The antibody covered a largely helical surface of a bacterial protein, the Activator of Hsp90 ATPase homologue 1/2-like C-terminal domain-containing protein. On this surface a nonpolar patch lay beside a stretch bearing aspartates and an arginine, with a strand at the margin of the site. The structures and binding outcomes described here were all predicted by computer, and none was measured.

Target sequence: MKISIEAHIEQEIEAVWWAWNDPDCIARWNAASSDWHTTGSRVDLVVGGRFCHHMAAKDGSAGFDFTGTFTRVEAPTRLSFVMDDGREVDVQFASEPGGTWVQETFDAETSHTPAQQQAGWQGILDNFKRYVEAAG

Starting antibody Fv: VH: QVQLVQSGAEVKKPGSSVKVSCKASGPSFTNNFIHWVRQAPGQGLEWIGRIYPGDDDTNYNQKFKGRATITADKSTSTAYMELSSLRSEDTAVYYCARGYIFRISSLSYWGQGTLVTVSS VL: QIQLTQSPSSLSASVGDRVTITCSASSSFGTLYWYQQKPGKAPKAWIYYASYLESGVPSRFSGSGSGTDYTLTISSLQPEDFATYYCQQNDGKLVTFGGGTKVEIK

Predicted starting complex, target first:
Amino acid sequence: MKISIEAHIEQEIEAVWWAWNDPDCIARWNAASSDWHTTGSRVDLVVGGRFCHHMAAKDGSAGFDFTGTFTRVEAPTRLSFVMDDGREVDVQFASEPGGTWVQETFDAETSHTPAQQQAGWQGILDNFKRYVEAAG
Amino acid sequence: QVQLVQSGAEVKKPGSSVKVSCKASGPSFTNNFIHWVRQAPGQGLEWIGRIYPGDDDTNYNQKFKGRATITADKSTSTAYMELSSLRSEDTAVYYCARGYIFRISSLSYWGQGTLVTVSS
Amino acid sequence: QIQLTQSPSSLSASVGDRVTITCSASSSFGTLYWYQQKPGKAPKAWIYYASYLESGVPSRFSGSGSGTDYTLTISSLQPEDFATYYCQQNDGKLVTFGGGTKVEIK
Repeated sequence: MKISIEAHIEQEIEAVWWAWNDPDCIARWNAASSDWHTTGSRVDLVVGGRFCHHMAAKDGSAGFDFTGTFTRVEAPTRLSFVMDDGREVDVQFASEPGGTWVQETFDAETSHTPAQQQAGWQGILDNFKRYVEAAG
Repeated sequence: QVQLVQSGAEVKKPGSSVKVSCKASGPSFTNNFIHWVRQAPGQGLEWIGRIYPGDDDTNYNQKFKGRATITADKSTSTAYMELSSLRSEDTAVYYCARGYIFRISSLSYWGQGTLVTVSS
Repeated sequence: QIQLTQSPSSLSASVGDRVTITCSASSSFGTLYWYQQKPGKAPKAWIYYASYLESGVPSRFSGSGSGTDYTLTISSLQPEDFATYYCQQNDGKLVTFGGGTKVEIK
């Protein structure tokens, strides 16, 4: 089952692409809520390259690694990867008047409802939008 | 567009402290790391630490933790690195460096360097 | 803690030679960056994200690699390319430079 989320971001596509992929930028935006943060990011941005983002609750109660392997890297319009659990993600970027359209499509997991997963992933994408639009 | 201008060369005695400034021009001072990197004569580049002026988040090379203090003044767009308990081994050129906008993991812009000489 | 090993530490080459410099990480990492430094000057950003050339970098330079092993290649060495080259990575908190590779005129 695939779930899609999207955002319109008021920045040019090159800025959106690098903010998405720069590991220190990722550490600044990659959280669905103010109770979580990413404390370390590593990105090998090539086909077959690996990434690792350590996501943690700010109170120290929980943490996990978000890890995977890139399967498509077509700057600045297309990025695909497979997570270590085998779930696929596809990210598309399109330049539009006044900004950039971003669409993220991912394989659902079975431990949460589709609605819960959509809300969580959309929350992160919305935080990315706020980050990119506030900077630069 | 981004330019990093550092304070001038310094001569210091062992045991004293030095504070080097790095004034940034251009956008995105608060949304980028300012890094400090040194280079002793004839040696390679050695990272000291960094600061994110937007929230004063800092990271230090363990070698310098306890001796180096990195700060930023958002009102003047200036970062500072202070190194205490100076030794002759601290004689080096000290650079500040900053990433490009949204490529903040790289060191795209470098200051001109500040020579700090520690001698008796 | 990441360690970056550059090889060789120095090399002598002639104008027109193909030059290859390696950078090996102690563990699998993210993106590797390259810097060029000439004597008495600040380093210049040269290659980012392993293979993307900074603006103004000649096309005779290329970068490649992933995981722990990366290369910088100069396809036909020019007089202005004699410099020291450094690789760099970060682990999301700490930054590490390689020891440098000095490229000298033979």

Numbering runs sequentially along each chain rather than by an antibody scheme. Binder residues are marked VH or VL, and unmarked residues belong to the target.

In the starting model, CDR-H3 laid VH Phe102 on the nonpolar patch and ran past Asp22 and Asp24. VH Arg50 paired with Asp24, while VH Asp55 and VH Asp57 paired with Arg28. VL tyrosines gathered around Trp18, and CDR-L1 met the strand at Arg42 and Val43. This design served as the initial running best.

## Mutant 1: VH F102I

VH F102I was predicted to come out far behind the running best if tested. The phenylalanine, in CDR-H3, had rested against Ala15, Trp18, Ala19, Tyr131, Val132 and Ala135, spanning helices from both ends of the target sequence. The mutant could not be placed reliably, so its contacts were unknown. Isoleucine is also hydrophobic, but its shorter, branched side chain probably could not cover the surface reached by the flat ring.

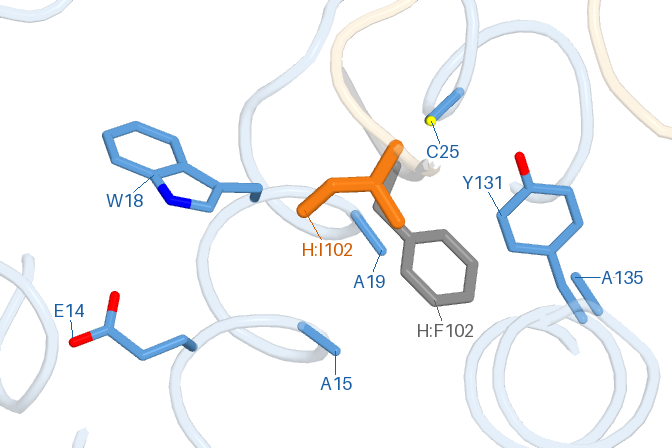
VH F102I laid onto the earlier pose near Ala15, Trp18, Ala19 and Tyr131, with the old side chain gray, the new one orange and target residues blue. Each close-up shows one of several predicted models, with close polar atoms joined by dashes; the discussion ignores those that don't recur across predictions.

## Mutant 2: VH Y52R

With VH Y52R in the binder, predicted binding went down sharply. The CDR-H2 tyrosine had lain against Arg28, and no dependable complex emerged with arginine in its place. The substitution presumably set one positive charge beside another, and it may also have competed for the VH aspartates that held Arg28.

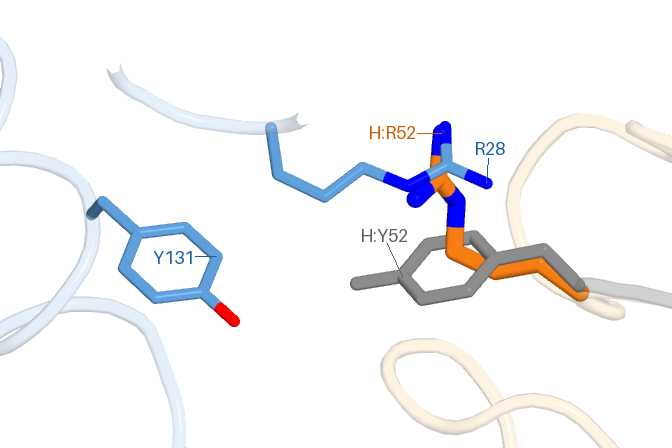
VH Y52R laid onto the earlier pose, with Arg28 and Tyr131.

## Mutant 3: VH S105G

The prediction for VH S105G amounted to a large setback. This CDR-H3 serine had hydrogen-bonded to Asp22 and Asp24 and fitted against Pro23 and Asp24. The mutant's position on the target was uncertain. Glycine lacks the hydroxyl that suits neighbouring carboxylates and also loosens the backbone, and either effect could have unsettled the loop.

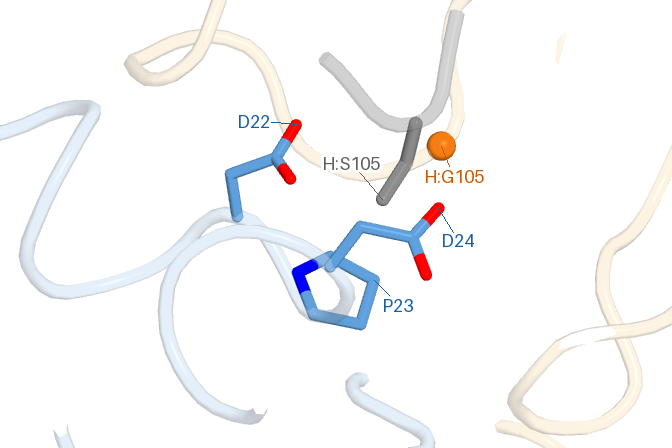
VH S105G laid onto the earlier pose, with Asp22, Pro23 and Asp24.

## Mutant 4: VL N90D

Computed binding after VL N90D deteriorated greatly. The CDR-L3 asparagine had formed a hydrogen bond with Asp24, whereas the mutant had no trustworthy bound arrangement. Aspartate keeps nearly the same shape but exchanges a hydrogen-bond donor for a negative charge, so repulsion from Asp24 was the likely cause.

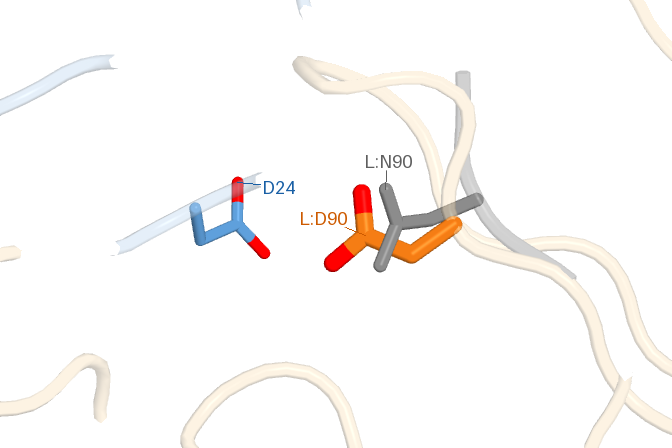
VL N90D laid onto the earlier pose, with Asp24.

## Mutant 5: VH I104P

Next to the running best, the VH I104P mutant was predicted to bind better. The CDR-H3 isoleucine had touched Asp24 and Cys25 and made a backbone hydrogen bond to Asp22. Proline gave up that bond but nestled against Asp22, Asp24 and Cys25. Elsewhere, VH Ile101 reached Ala135 and VL Asp91 bonded to Ser41 backbone to backbone, while VH Phe102 left Tyr131 and VH Ser105 lost its packing against Pro23 and Asp24.

Proline restricts the backbone, and it may have held the loop in a shape that fitted this surface well enough to outweigh the lost bond. The substitution was carried forward.

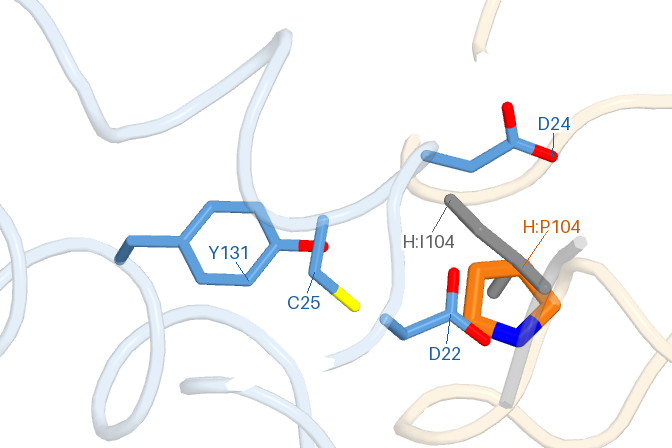
VH I104P with Asp22, Asp24, Cys25 and Tyr131.

## Mutant 6: VH F33Y + VL N90L

Put to a test, VH F33Y + VL N90L was expected to finish ahead of the running best. In CDR-H1, tyrosine kept the phenylalanine's contact with Asp24 and added a hydrogen bond to Arg28. In CDR-L3, leucine traded the asparagine's bond to Asp24 for contact with the nonpolar ring of Pro23. VH Ser105 also regained Pro23, and VL Asp91 exchanged its bond to Ser41 for a salt bridge with Arg42.

Both new side chains plausibly suited their neighbours, but neither was tried alone, so the gain could not be assigned. The pair joined the running best.

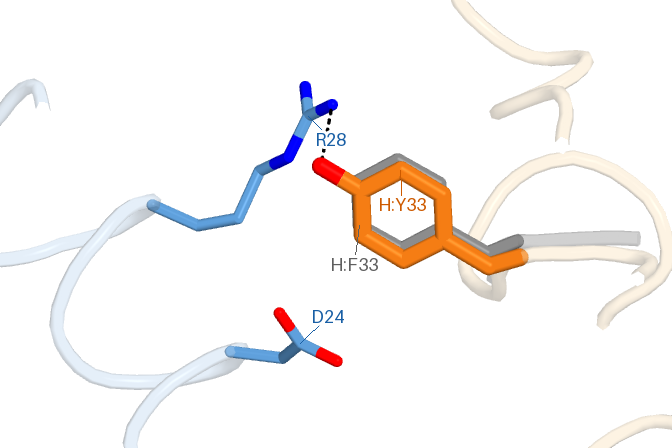
VH F33Y with Asp24 and Arg28.

## Mutant 7: VL K93G

When VL K93G was made, modelled binding stayed about where it was. The CDR-L3 lysine had leaned on Thr39, and glycine made no lasting contact, which suggested that this touch on the strand contributed little. The running best kept its lysine.

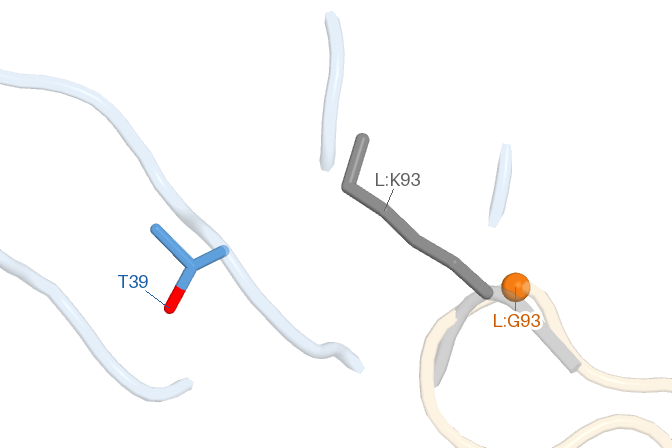
VL K93G with Thr39.

## Mutant 8: VH I101F

In sum, VH I101F was computed to be a roughly neutral change. The CDR-H3 isoleucine had met Ala135, and phenylalanine reached Tyr131 as well. VL Thr31 gained a hydrogen bond to the Val43 backbone, while VH Phe102 lost contact with Gly136. The larger side chain apparently brought no net benefit, and it was not retained.

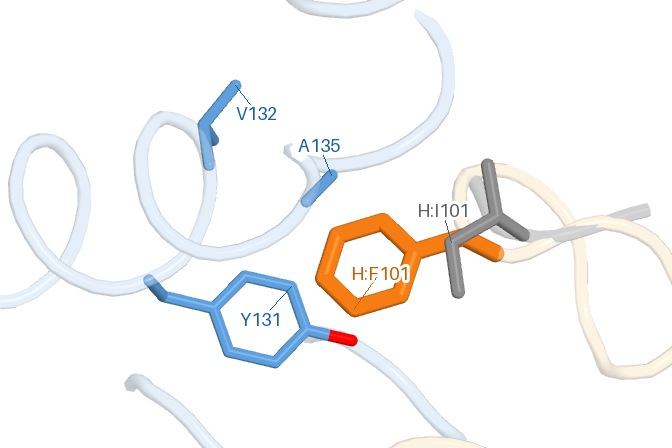
VH I101F with Tyr131, Val132 and Ala135.

## Mutant 9: VL Y33G

Predicted binding of the target deteriorated after VL Y33G. The CDR-L1 tyrosine had only grazed Pro23, and glycine made no persistent contact, yet the binder shifted on the target. VH Tyr33 and VH Arg50 lost hold of Asp24, VH Ile101 left Ala135, and VH Ser28 picked up contacts from Ala134 to Gly136. The ring may have supported the surrounding loops, a role its slight contact with the target would not reveal.

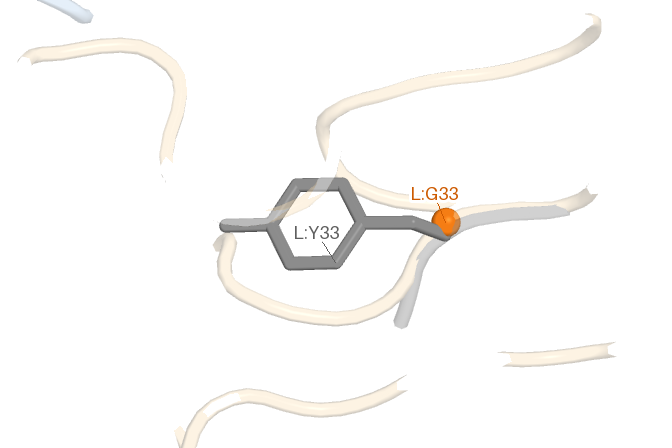
VL Y33G with the old binder laid onto the new pose and no target residue near enough to be drawn.

## Mutant 10: VL V95Y

Compared with the running best, the VL V95Y mutant bound better in the prediction. The CDR-L3 valine had made no consistent contact, but tyrosine hydrogen-bonded to Asp24. VH Tyr33 now lay against Arg28 and VH Phe102 formed a backbone-to-backbone bond with Ala19, although VH Ser105 lost its bond to Asp24. The longer side chain probably helped by bringing a neutral donor to a carboxylate beyond the reach of valine. The substitution was carried forward.

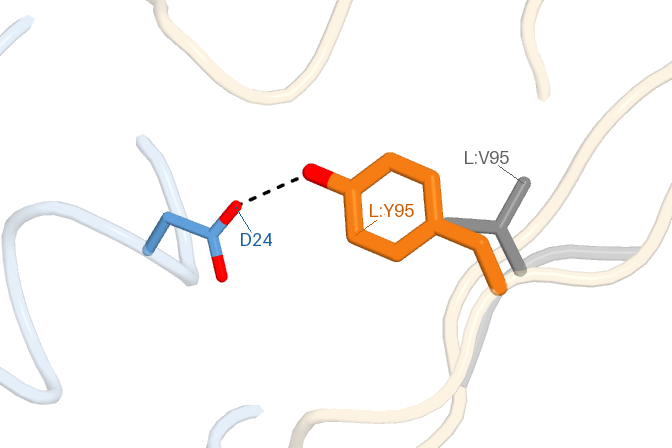
VL V95Y with Asp24.

## Mutant 11: VH F102L + VL F29L

If tested, VH F102L + VL F29L was expected to fall far behind the running best. VH Phe102 had by now covered Gln11, Ala15, Ala19, Val132 and Ala135, and VL Phe29 in CDR-L1 had rested on Arg42. With leucine at both positions, no convincing placement was found. The result echoed VH F102I and fitted a need for a ring on the nonpolar patch, but losing the aromatic face against Arg42 could also have contributed.

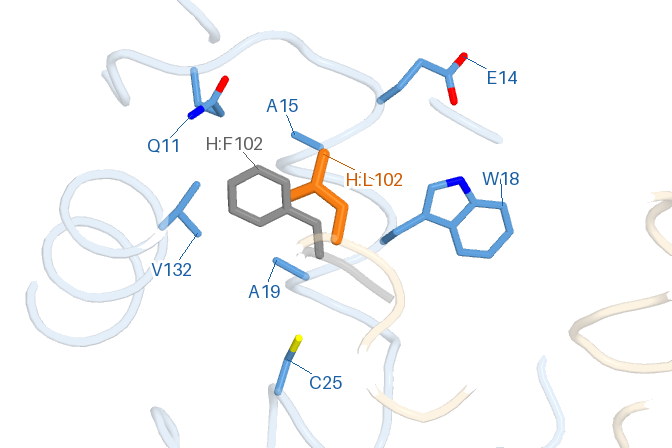
VH F102L laid onto the earlier pose, near Gln11, Ala15, Trp18, Ala19 and Val132.

## Mutant 12: VH Y52E

Making VH Y52E sent predicted binding down. Glutamate replaced the tyrosine's packing against Arg28 with a salt bridge, and the VH Asn31 backbone gained a hydrogen bond to the same arginine. However, VH Asp55 and VH Asp57 lost their salt bridges to it. The new charge seemed to displace existing partners instead of adding to them. Since arginine had also fared poorly here, the position appeared to prefer a neutral ring to either charge.

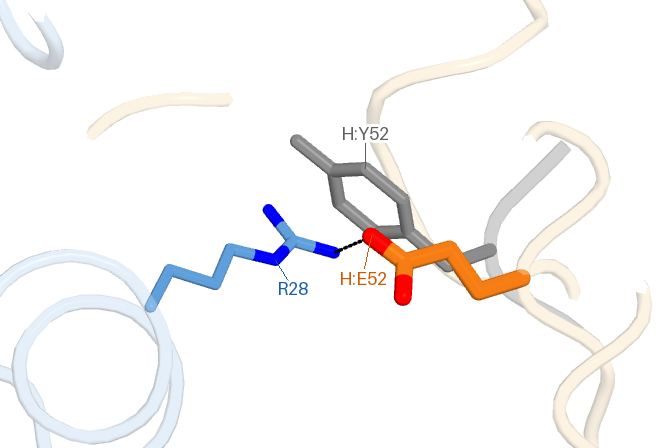
VH Y52E with Arg28.

## Mutant 13: VH F102K + VH S105G

The computed verdict on VH F102K + VH S105G was a severe setback. Of the phenylalanine's contacts, lysine kept only Ala15, and it formed a salt bridge with Glu12. Glycine merely brushed Asp22, where serine had bonded to it and touched Pro23. The binder moved, separating VH Arg103 from Trp18 and breaking the bonds of VL Thr31 to Val43 and VL Tyr49 to Asp22, while VH Asn31 settled against Ala134 and VH Pro104 against Trp18.

The new salt bridge evidently did not repay these losses. VH S105G had been very damaging alone in the starting design, so the lysine's share remained unclear.

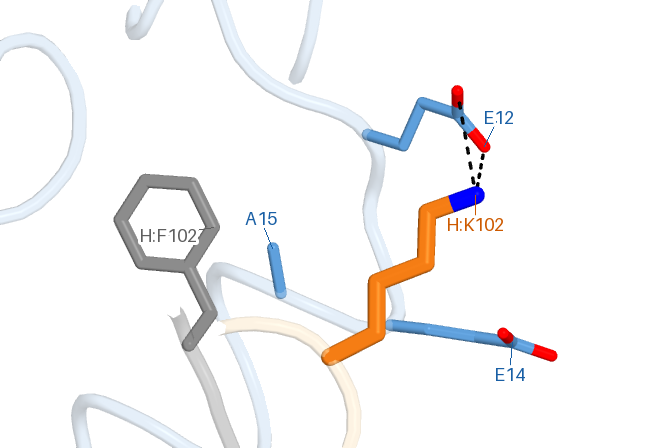
VH F102K with Glu12, Glu14 and Ala15, the old binder laid onto the new pose.

## Mutant 14: VL G30E

After VL G30E, modelled binding deteriorated steeply. The CDR-L1 glycine had skimmed Arg42, Val43 and Asp44, and glutamate lay against Arg42 without forming a salt bridge. These contacts did not explain so large a loss. Crowding against the strand, repulsion from Asp44 and a backbone shape that needed glycine were all possible.

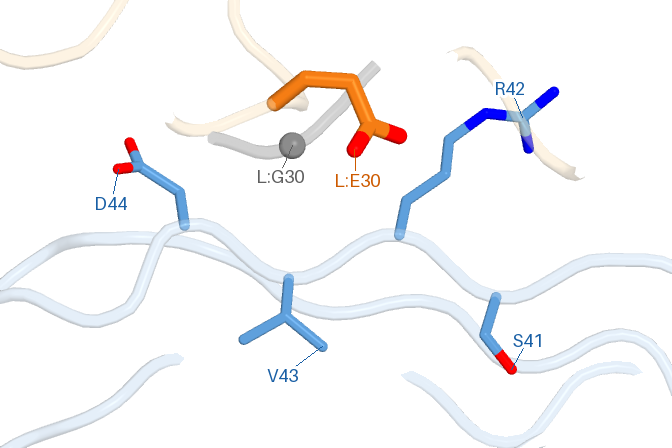
VL G30E with Ser41, Arg42, Val43 and Asp44.

## The resulting design

The best design overall carried VH F33Y + VH I104P + VL N90L + VL V95Y. It was predicted to bind far better than the starting antibody, and its interface was modelled with confidence.

Its sequence: VH: QVQLVQSGAEVKKPGSSVKVSCKASGPSFTNNYIHWVRQAPGQGLEWIGRIYPGDDDTNYNQKFKGRATITADKSTSTAYMELSSLRSEDTAVYYCARGYIFRPSSLSYWGQGTLVTVSS VL: QIQLTQSPSSLSASVGDRVTITCSASSSFGTLYWYQQKPGKAPKAWIYYASYLESGVPSRFSGSGSGTDYTLTISSLQPEDFATYYCQQLDGKLYTFGGGTKVEIK

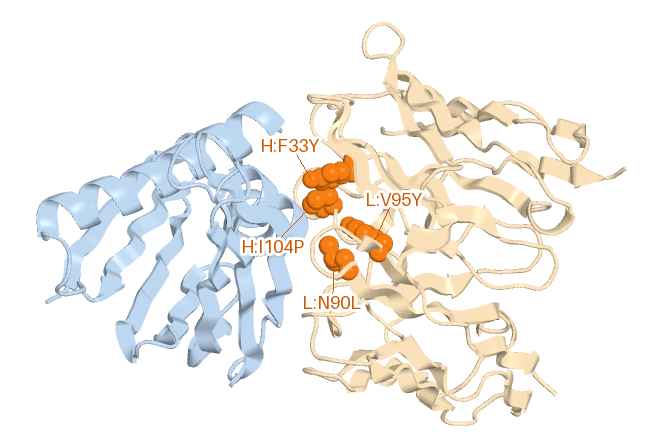
The whole final complex, with the target pale blue, the binder pale orange and the side chains that differ from the start as orange spheres.

## What the surface asked of a binder

The predictions favoured an interface built around CDR-H3, with phenylalanine at VH 102 on the nonpolar patch, proline at VH 104 against Asp22, Asp24 and Cys25, and serine at VH 105 bonding to Asp22. Around Asp24, the preferred design combined the positive charge of VH Arg50 with a long neutral donor, tyrosine, at VL 95. Around Arg28, it kept a tyrosine at VH 52 and the aspartates at VH 55 and VH 57. Tyrosine at VH 33 and leucine at VL 90, the latter against Pro23, were favoured as a pair. The VL tyrosines around Trp18 remained in contact but were never varied.

The predictions argued against replacing the ring at VH 102, stripping VH 105 or VL 33 to glycine, charging VH 52, or placing an acid at VL 90 or in place of the glycine at VL 30. Extra bulk at VH 101 and removal of the side chain at VL 93 made little difference. Overall, they favoured neutral side chains that complemented the existing salt bridges over additional charges.